# Editing a minibinder against type-4 uracil-DNA glycosylase

The target is type-4 uracil-DNA glycosylase from a Gemmatimonadota bacterium.

Target sequence: MVESGRTAASSERSSGPAGAPAAASAPSPAARVVAPWEGDPARADSLGGLHDLYAACERCALGKTRKNFVFGVGAADARVMFVGEAPGRDEDLQGEPFVGAAGQLLNKILAAIEFAREDVYIANILKCRPPGNRDPRPEEIASCEPILRRQIELIRPVVLCTLGAFAARTMLGVTSGISRLRGRVHDYRGIPLVATYHPAALLRNPAWKRPTWEDVQLLRREYDARVGGAGGSS

Starting binder, the first template: MLEELIEFLYERFGGNPNLMREAKRLRSVKEPVEKDPDFQELVKRIKNGEYTSDEIEELLDQFHEKYKKQLQ

Co-folded model of the target and the binder:
């Protein structure tokens, strides 16, 4: 077994001393202080550290119009995560996801499948409210989704649930509508994912409550299979 | 009414490609869908701003599926 420096390729570009002292160089613009949120989310090693890096985020234009950065809420070691689309008005004002009428319905859904809100993690694809609650734009999703990806890597949930088509499409990399995606188990980077309707849609479309109930029961079964192993509990 | 809805959705939602694709699929079932009173009411509510793009997309898909099966 040979442990020669396999990373030598990355160090070979600077062979030998250039000889000239660097003291002659004028101050460089490259010394500009880079905002914490300009870097890669992957460098954060904890959920709290990730939050601190992005608390003042302006990676996209929404950072200039939001009232609060809505990072997410819940247990840093949650075994299940719920992922919605973006903050609405109430969420933007309070700095917490799913606190309006849709959030109240989500809490009832969680209770029905025996999850306490404080024991799960709740987040959105976008952390900043689009003005007027308009649809997220592709460039906003591209800028913000890496933060969610790092949240998932740090929390290590055993199951995921997307709420609404935007979240499902973003995480699965597909264009299918929610009626085609719900009702079955998908894969997100080795983690089972169940897609269902957004709770806000249930307030306007009560007929969708029954399929949503079926989906969250499926989610609960996938959860039980992974945390209990022998899971005979009612 | 369908073509007017398609134009409205384009302007309202900035040409959202998933929504536009779903709305255009209704052309294959245009005649029965335009006569459906539930669809006529849905169009009114959409124009009143009562739904998000995702909700509209899903509701339009349900009408397409309803009449696609009847044409088969």
């Amino acid at each position: 077994m040979v442990e020669s420096g396999r990373t030598a390729a990355s160090s070979e570009r600077s062979s030998g001393p250039a000889g000239a002292p660097a003291a002659a160089s004028a101050p460089s613009p490259a010394a500009r202080v880079v905002a914490p949120w300009e870097g890669d989310p992957a460098r954060a090693d904890s959920l709290g550290g990730l939050h601190d890096l992005y608390a003042a985020c302006e990676r996209c234009a929404l950072g200039k119009t939001r009232k609060n950065f809505v990072f997410g809420v819940g247990a840093a070691d949650a075994r299940v995560m719920f992922v919605g689309e973006a903050p609405g008005r109430d969420e933007d004002l309070q700095g917490e996801p799913f606190v309006g009428a849709a959030g109240q319905l989500l809490n009832k859904i969680l209770a029905a499948i025996e999850f306490a809100r404080e024991d799960v993690y709740i987040a959105n694809i976008l952390k900043c409210r689009p003005p007027g609650n308009r649809d997220p734009r592709p460039e906003e999703i591209a800028s913000c989704e890496p933060i969610l990806r790092r949240q998932i890597e740090l929390i290590r949930p055993v199951v995921l649930c997307t709420l609404g088509a935007f979240a499902a499409r973003t995480m699965l990399g597909v264009t299918s509508g929610i009626s085609r995606l719900r009702g079955r188990v998908h894969d997100y980077r080795g983690i089972p994912l169940v897609a269902t309707y957004h709770p806000a849609a249930l307030l306007r479309n009560p007929a969708w409550k029954r399929p949503t109930w079926e989906d969250v029961q499926l989610l609960r079964r996938e959860y039980d299979a992974r945390v209990g192993g022998a899971g005979g509990s009612s | 009414m369908l073509e007017e809805l398609i134009e409205f959705l384009y302007e309202r939602f900035g040409g959202n490609p998933n929504l536009m694709r779903e709305a255009k699929r209704l052309r294959s079932v245009k005649e029965p869908v335009e006569k459906d009173p539930d669809f006529q009411e849905l169009v009114k509510r959409i124009k009143n701003g009562e739904y998000t793009s995702d909700e509209i997309e899903e509701l339009l898909d349900q009408f397409h599926e309803k009449y696609k099966k009847q044409l088969q």

All structures here are computed, as is every verdict on whether an edit strengthens, weakens or preserves binding; nothing is measured.

## E55W

What does E55W do to the starting binder?

Prediction: Binding is much weaker. In the template, Glu55 on helix 4 lies against the target's Ala201, Arg204 and Trp208 and forms a salt bridge with Arg204. Tryptophan removes the charge and adds a bulky ring, and either could explain the loss. The variant cannot be placed reliably on the target, so its contacts are unknown.

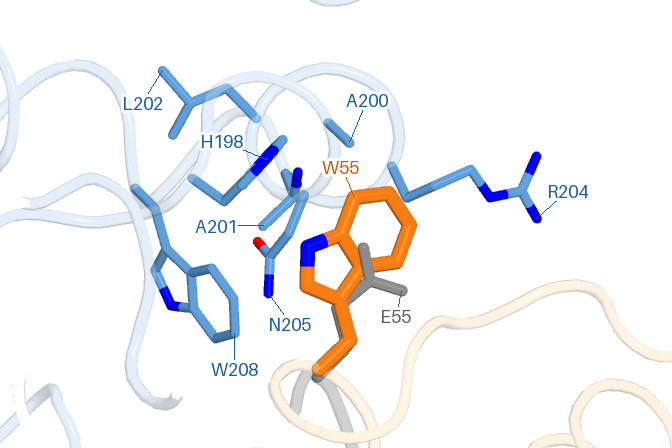
E55W near the target's Ala201, Arg204 and Trp208, with the old side chain gray, the new one orange and target residues blue. Each close-up shows one of several predicted models, with close polar atoms joined by dashes; the text counts only contacts that most of the models share.

## N18S/S53E/D54S/E55D

How does N18S/S53E/D54S/E55D compare with the template?

Prediction: It underperforms in silico. The template's Asn18, on helix 2, touches the target's Arg169. On helix 4, Ser53 hydrogen-bonds to target Asp135, Asp54 meets Phe166, and Glu55 pairs with Arg204. A glutamate at 53 might repel Asp135, but the variant's position is uncertain and no edit can be singled out.

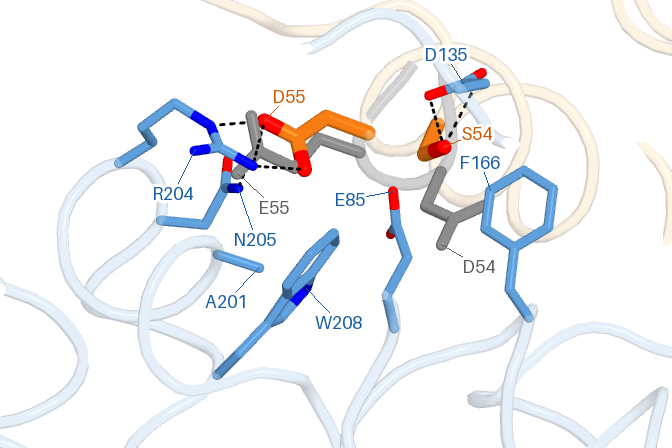
E55D and D54S, with the target's Glu85, Asp135, Phe166 and Arg204.

## N16Y/E50D

What follows from the loop edits N16Y/E50D?

Prediction: The pair is predicted to be very damaging. The binder's Asn16 hydrogen-bonds to the target's Asp135, while Glu50 only grazes Arg204. Replacing a small amide with a large ring is the likelier cause, though the edits are not separated and no dependable model of the complex emerges.

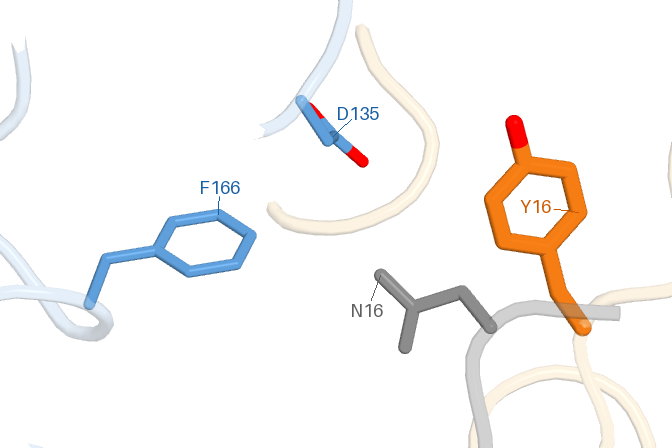
N16Y beside the target's Asp135 and Phe166.

## N18Y

What happens with N18Y on helix 2?

Prediction: Binding is stronger. Asn18 touches the target's Arg169, and tyrosine keeps that contact while also reaching Thr175. A flat aromatic ring suits the long arginine side chain and probably covers more of this surface. The variant becomes the template.

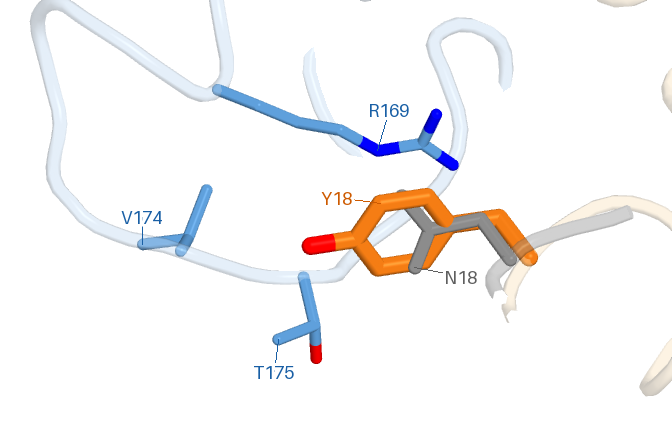
N18Y with the target's Arg169, Val174 and Thr175.

## D54E/D61Y

How does helix 4 take D54E/D61Y?

Prediction: The variant outperforms the template in silico. The longer Glu54 rests against the target's Gly164 and Ala165 instead of Phe166. Like the aspartate, it hydrogen-bonds to the Ala165 backbone and remains near the like-charged Glu85. Tyr61 gives up a salt bridge with target Arg180 and lies against Ser179.

Elsewhere, the binder's Arg25 moves away from Arg180, perhaps easing repulsion, and its Glu50 and Tyr51 lose contacts with Arg204. Credit cannot be divided between the edits, and both enter the template.

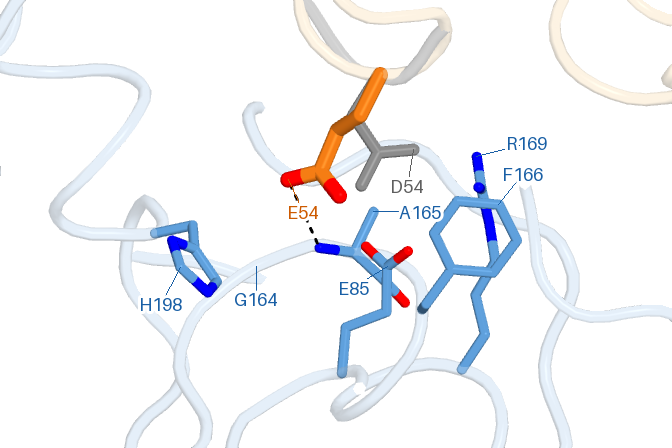
D54E among the target's Glu85, Gly164, Ala165 and Phe166.

## E58Q

What is the effect of E58Q, in helix 4?

Prediction: Binding is weaker. Glutamine sits against the target's Ile178, Tyr197 and Trp208 and hydrogen-bonds to Ser179 and Tyr197, just as glutamate does. The binder's Glu50 even regains a backbone hydrogen bond with Arg204. These contacts do not explain the decline, and the template keeps Glu58.

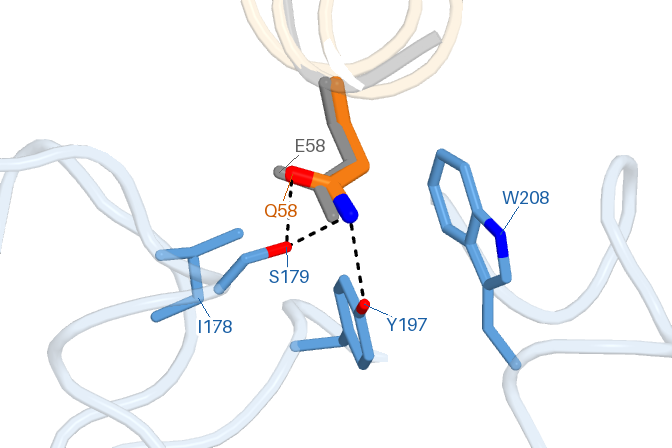
E58Q with the target's Ile178, Ser179, Tyr197 and Trp208.

## R21Y/Y51I/E55R/E57D

Where does R21Y/Y51I/E55R/E57D leave the binder?

Prediction: Binding is far weaker. In the template, Arg21 on helix 2 hydrogen-bonds to the backbone of target Thr175, despite the nearby positive Arg169, and Tyr51 brushes Asn205. Glu55 and Glu57 form salt bridges with target Arg204 and Arg169, respectively. Arginine at 55 would turn attraction into repulsion, and aspartate at 57 might fall short of its partner. Both ideas are inferences, since the variant has no trustworthy placement.

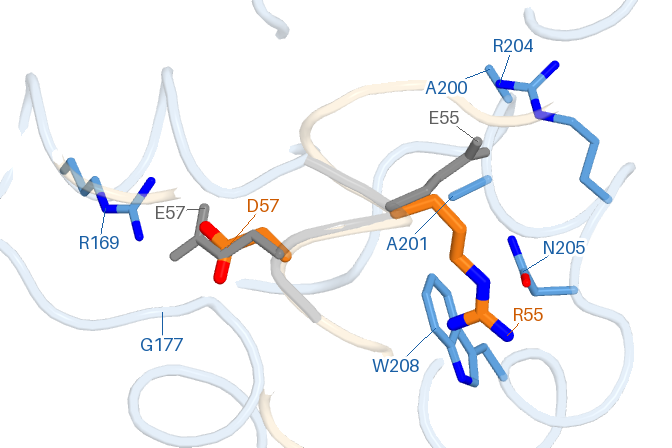
E55R and E57D near the target's Arg169, Arg204 and Trp208, with the variant laid onto the template's pose.

## Y18F

What does Y18F, which removes a hydroxyl, do?

Prediction: The edit is predicted to be harmless, with binding about the same. Phenylalanine covers the target's Arg169 and Thr175 as tyrosine does, suggesting that the ring provides the benefit at this position and the hydroxyl adds little. The template keeps Tyr18.

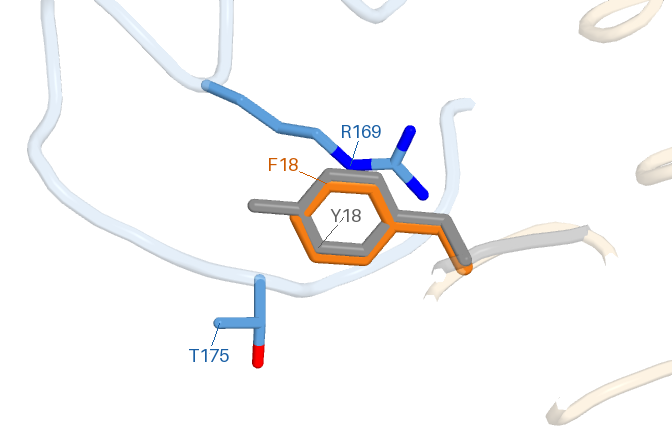
Y18F against the target's Arg169 and Thr175.

## R21E/E54Y/E57W/E58K

How does R21E/E54Y/E57W/E58K fare?

Prediction: It underperforms badly in silico. The edits replace the binder residues that hydrogen-bond to the target's Thr175 and Ala165 backbones, bridge to Arg169, and bond to Ser179 and Tyr197. Helix 4 trades acids for large rings and a positive charge, plausibly a poor match for a site bordered by arginines. The modelled complex is too uncertain to show which edit matters.

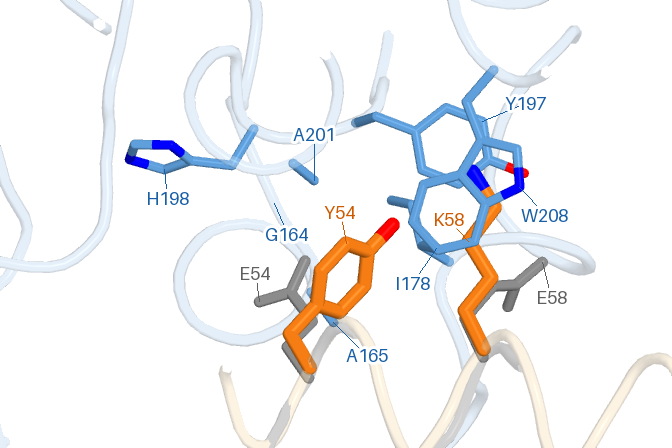
E54Y and E58K near the target's Ala165, Ile178, Tyr197 and Trp208, with the variant laid onto the template's pose.

## E55D/E58T/F63Y/Q70E

What comes of E55D/E58T/F63Y/Q70E, all on helix 4?

Prediction: The combination is predicted to be advantageous. Asp55 retains the salt bridge with the target's Arg204, though it loses glutamate's close packing with Ala201, Arg204 and Trp208. Thr58 stays against Ile178 and Trp208 but gives up the hydrogen bonds to Ser179 and Tyr197. The binder's unedited Gln62 now hydrogen-bonds to Tyr197 and Trp208, perhaps because the shorter threonine leaves room.

Positions 63 and 70 make no lasting target contact before or after. No edit is isolated, and all four join the template. E55D also appeared in an earlier variant with weaker predicted binding, so a group's result need not apply to each member.

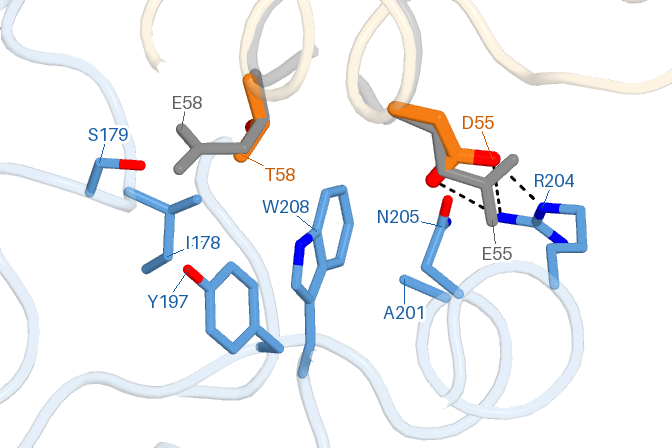
E58T and E55D with the target's Ile178, Tyr197, Arg204 and Trp208.

## P17V/T58E

How does the template respond to P17V/T58E?

Prediction: Binding is weaker. The restored Glu58 touches more of the target than threonine does, adding Gly177 and Tyr197, and hydrogen-bonds to Ser179 and the Ile178 and Ser179 backbones. Extra contacts evidently need not help; burying a charge may cost more than they return. Position 17 has no regular target contact with either residue, but losing proline at the start of helix 2 could also matter.

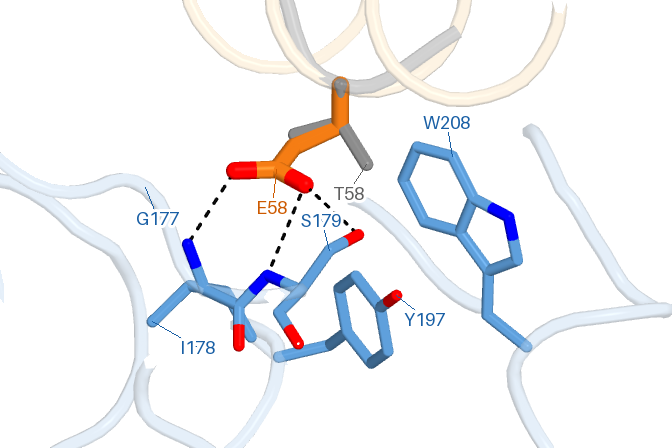
T58E with the target's Gly177, Ile178, Ser179, Tyr197 and Trp208.

## E57R/L59M

What does E57R/L59M do on helix 4?

Prediction: These edits are predicted to be very harmful. Arg57 replaces the salt bridge to the target's Arg169 with a like-charge encounter, although it finds a hydrogen bond to the Thr175 backbone. Met59 touches Trp208, as leucine does.

The binder's Glu54 takes over the pairing with Arg169, but its Tyr18 loses contact with that arginine and its Asn16 lets go of Asp135. Charge reversal is the likelier cause of the decline, although it is not tested alone.

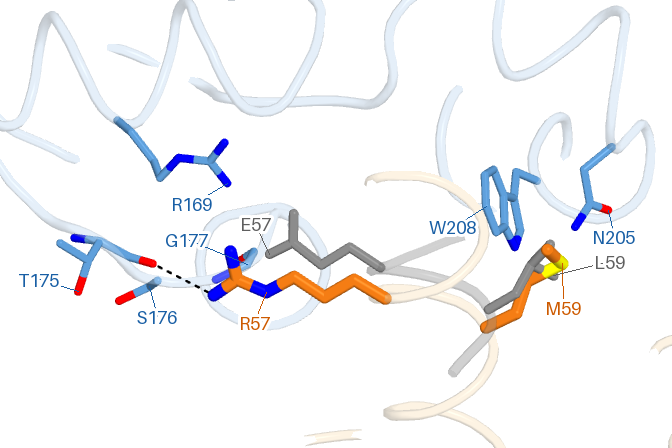
E57R and L59M with the target's Arg169, Thr175 and Trp208.

## Y51R/T58V

What is the outcome of Y51R/T58V?

Prediction: Binding drops sharply. Loop position 51 only skims the target's Arg204 and Asn205 with either side chain, though arginine brings positive charge near Arg204. Valine resembles threonine in shape but lacks its hydroxyl, and it contacts Tyr197 and Trp208 instead of Ile178 and Trp208.

The binder also loses the hydrogen bonds from Gln62 to Tyr197 and Trp208, and from Asn16 to Asp135. Threonine's polarity may help maintain this arrangement, but Y51R could be responsible too.

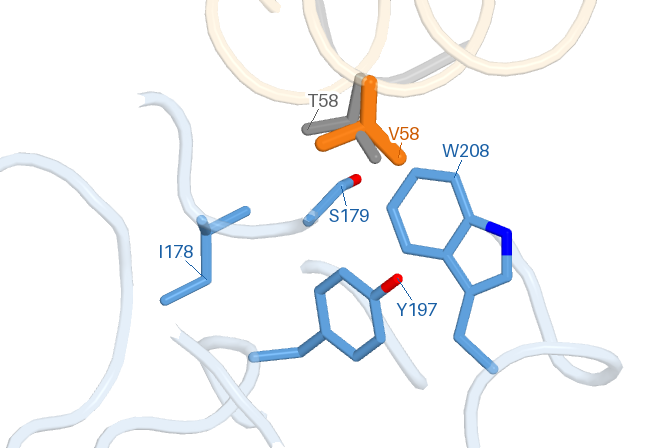
T58V among the target's Ile178, Ser179, Tyr197 and Trp208.

## Y18N/E50D/L59I/Q62L

How does Y18N/E50D/L59I/Q62L measure up?

Prediction: The variant underperforms in silico by a wide margin. Asn18 hardly reaches the target's Arg169 and Thr175, which the ring covers. Leu62 still touches Trp208 but cannot form glutamine's hydrogen bonds to it or to Tyr197. Ile59 keeps the Trp208 contact, and position 50 remains marginal.

The binder's Asn16 and Arg21 also lose their hydrogen bonds to the target. Removing the ring and the amide probably accounts for much of the decline, in unknown shares.

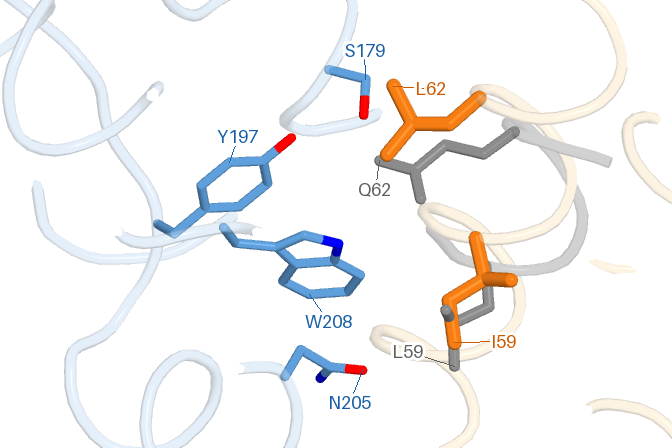
Q62L and L59I with the target's Ser179, Tyr197 and Trp208.

## L60F

What happens with L60F on helix 4?

Prediction: Binding is much weaker. Neither leucine nor phenylalanine at 60 makes sustained contact with the target, so direct contacts offer no explanation. The binder does shift on the target, which suggests that the larger ring may disturb how its own helices fit together.

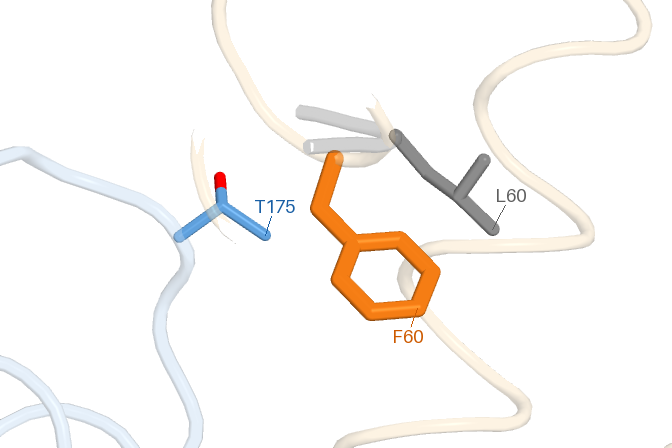
L60F near the target's Thr175, with the template laid onto the variant's pose.

## D55N/E57R

What is the effect of D55N/E57R?

Prediction: The pair is predicted to be severely damaging. The template's Asp55 and Glu57 form salt bridges with the target's Arg204 and Arg169. Asparagine neutralizes the first acid, and arginine reverses the second charge. The variant finds no convincing position on the target, consistent with these charges helping to anchor helix 4.

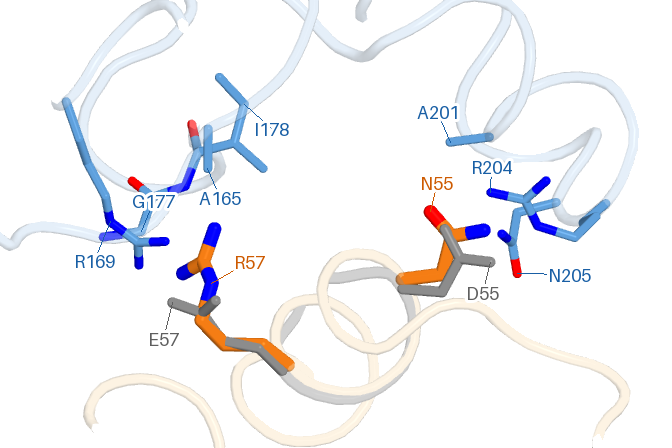
D55N and E57R near the target's Arg169 and Arg204, with the variant laid onto the template's pose.

## The resulting design

The best design overall carries N18Y/D54E/E55D/E58T/D61Y/F63Y/Q70E. Its predicted binding is much stronger than the starting binder's, and its interface is modelled with confidence.

Final sequence: MLEELIEFLYERFGGNPYLMREAKRLRSVKEPVEKDPDFQELVKRIKNGEYTSEDIETLLYQYHEKYKKELQ

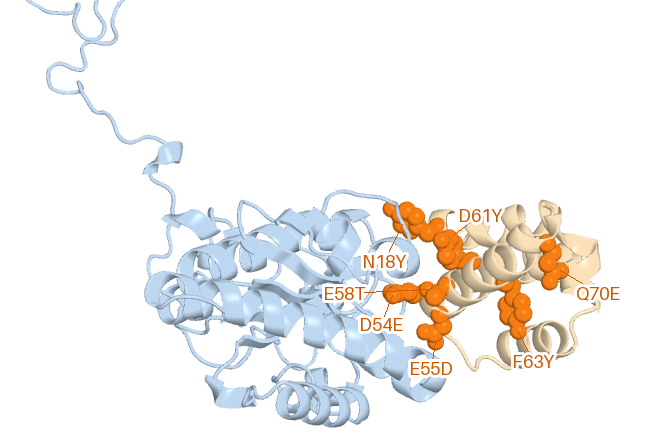
The whole final complex, with the target pale blue, the binder pale orange and side chains that differ from the start as orange spheres.

## What this target wants from a binder

The predictions favor a binder whose helix 4 presents acids to the target's arginines: aspartate or glutamate at 55 for Arg204, and glutamate at 57 for Arg169. They also favor an aromatic ring at binder position 18, over Arg169 and Thr175, where tyrosine and phenylalanine serve about equally.

Around the target's Ile178, Tyr197 and Trp208, the favored arrangement is a small, polar Thr58, a hydrophobic Leu59 and a hydrogen-bonding Gln62. The binder's Glu54 sits by Gly164 and Ala165, and its Tyr61 by Ser179 and Arg180. These preferences rest on combined edits, so they are less certain individually. The binder's Asn16 and Ser53, bonded to Asp135, and Arg21, bonded to the Thr175 backbone, complete the modelled interface.

The predictions argue against tryptophan at 55, positive charge at 55 or 57, glutamine in place of glutamate at 58, and phenylalanine at 60, even though that position makes no steady contact with the target.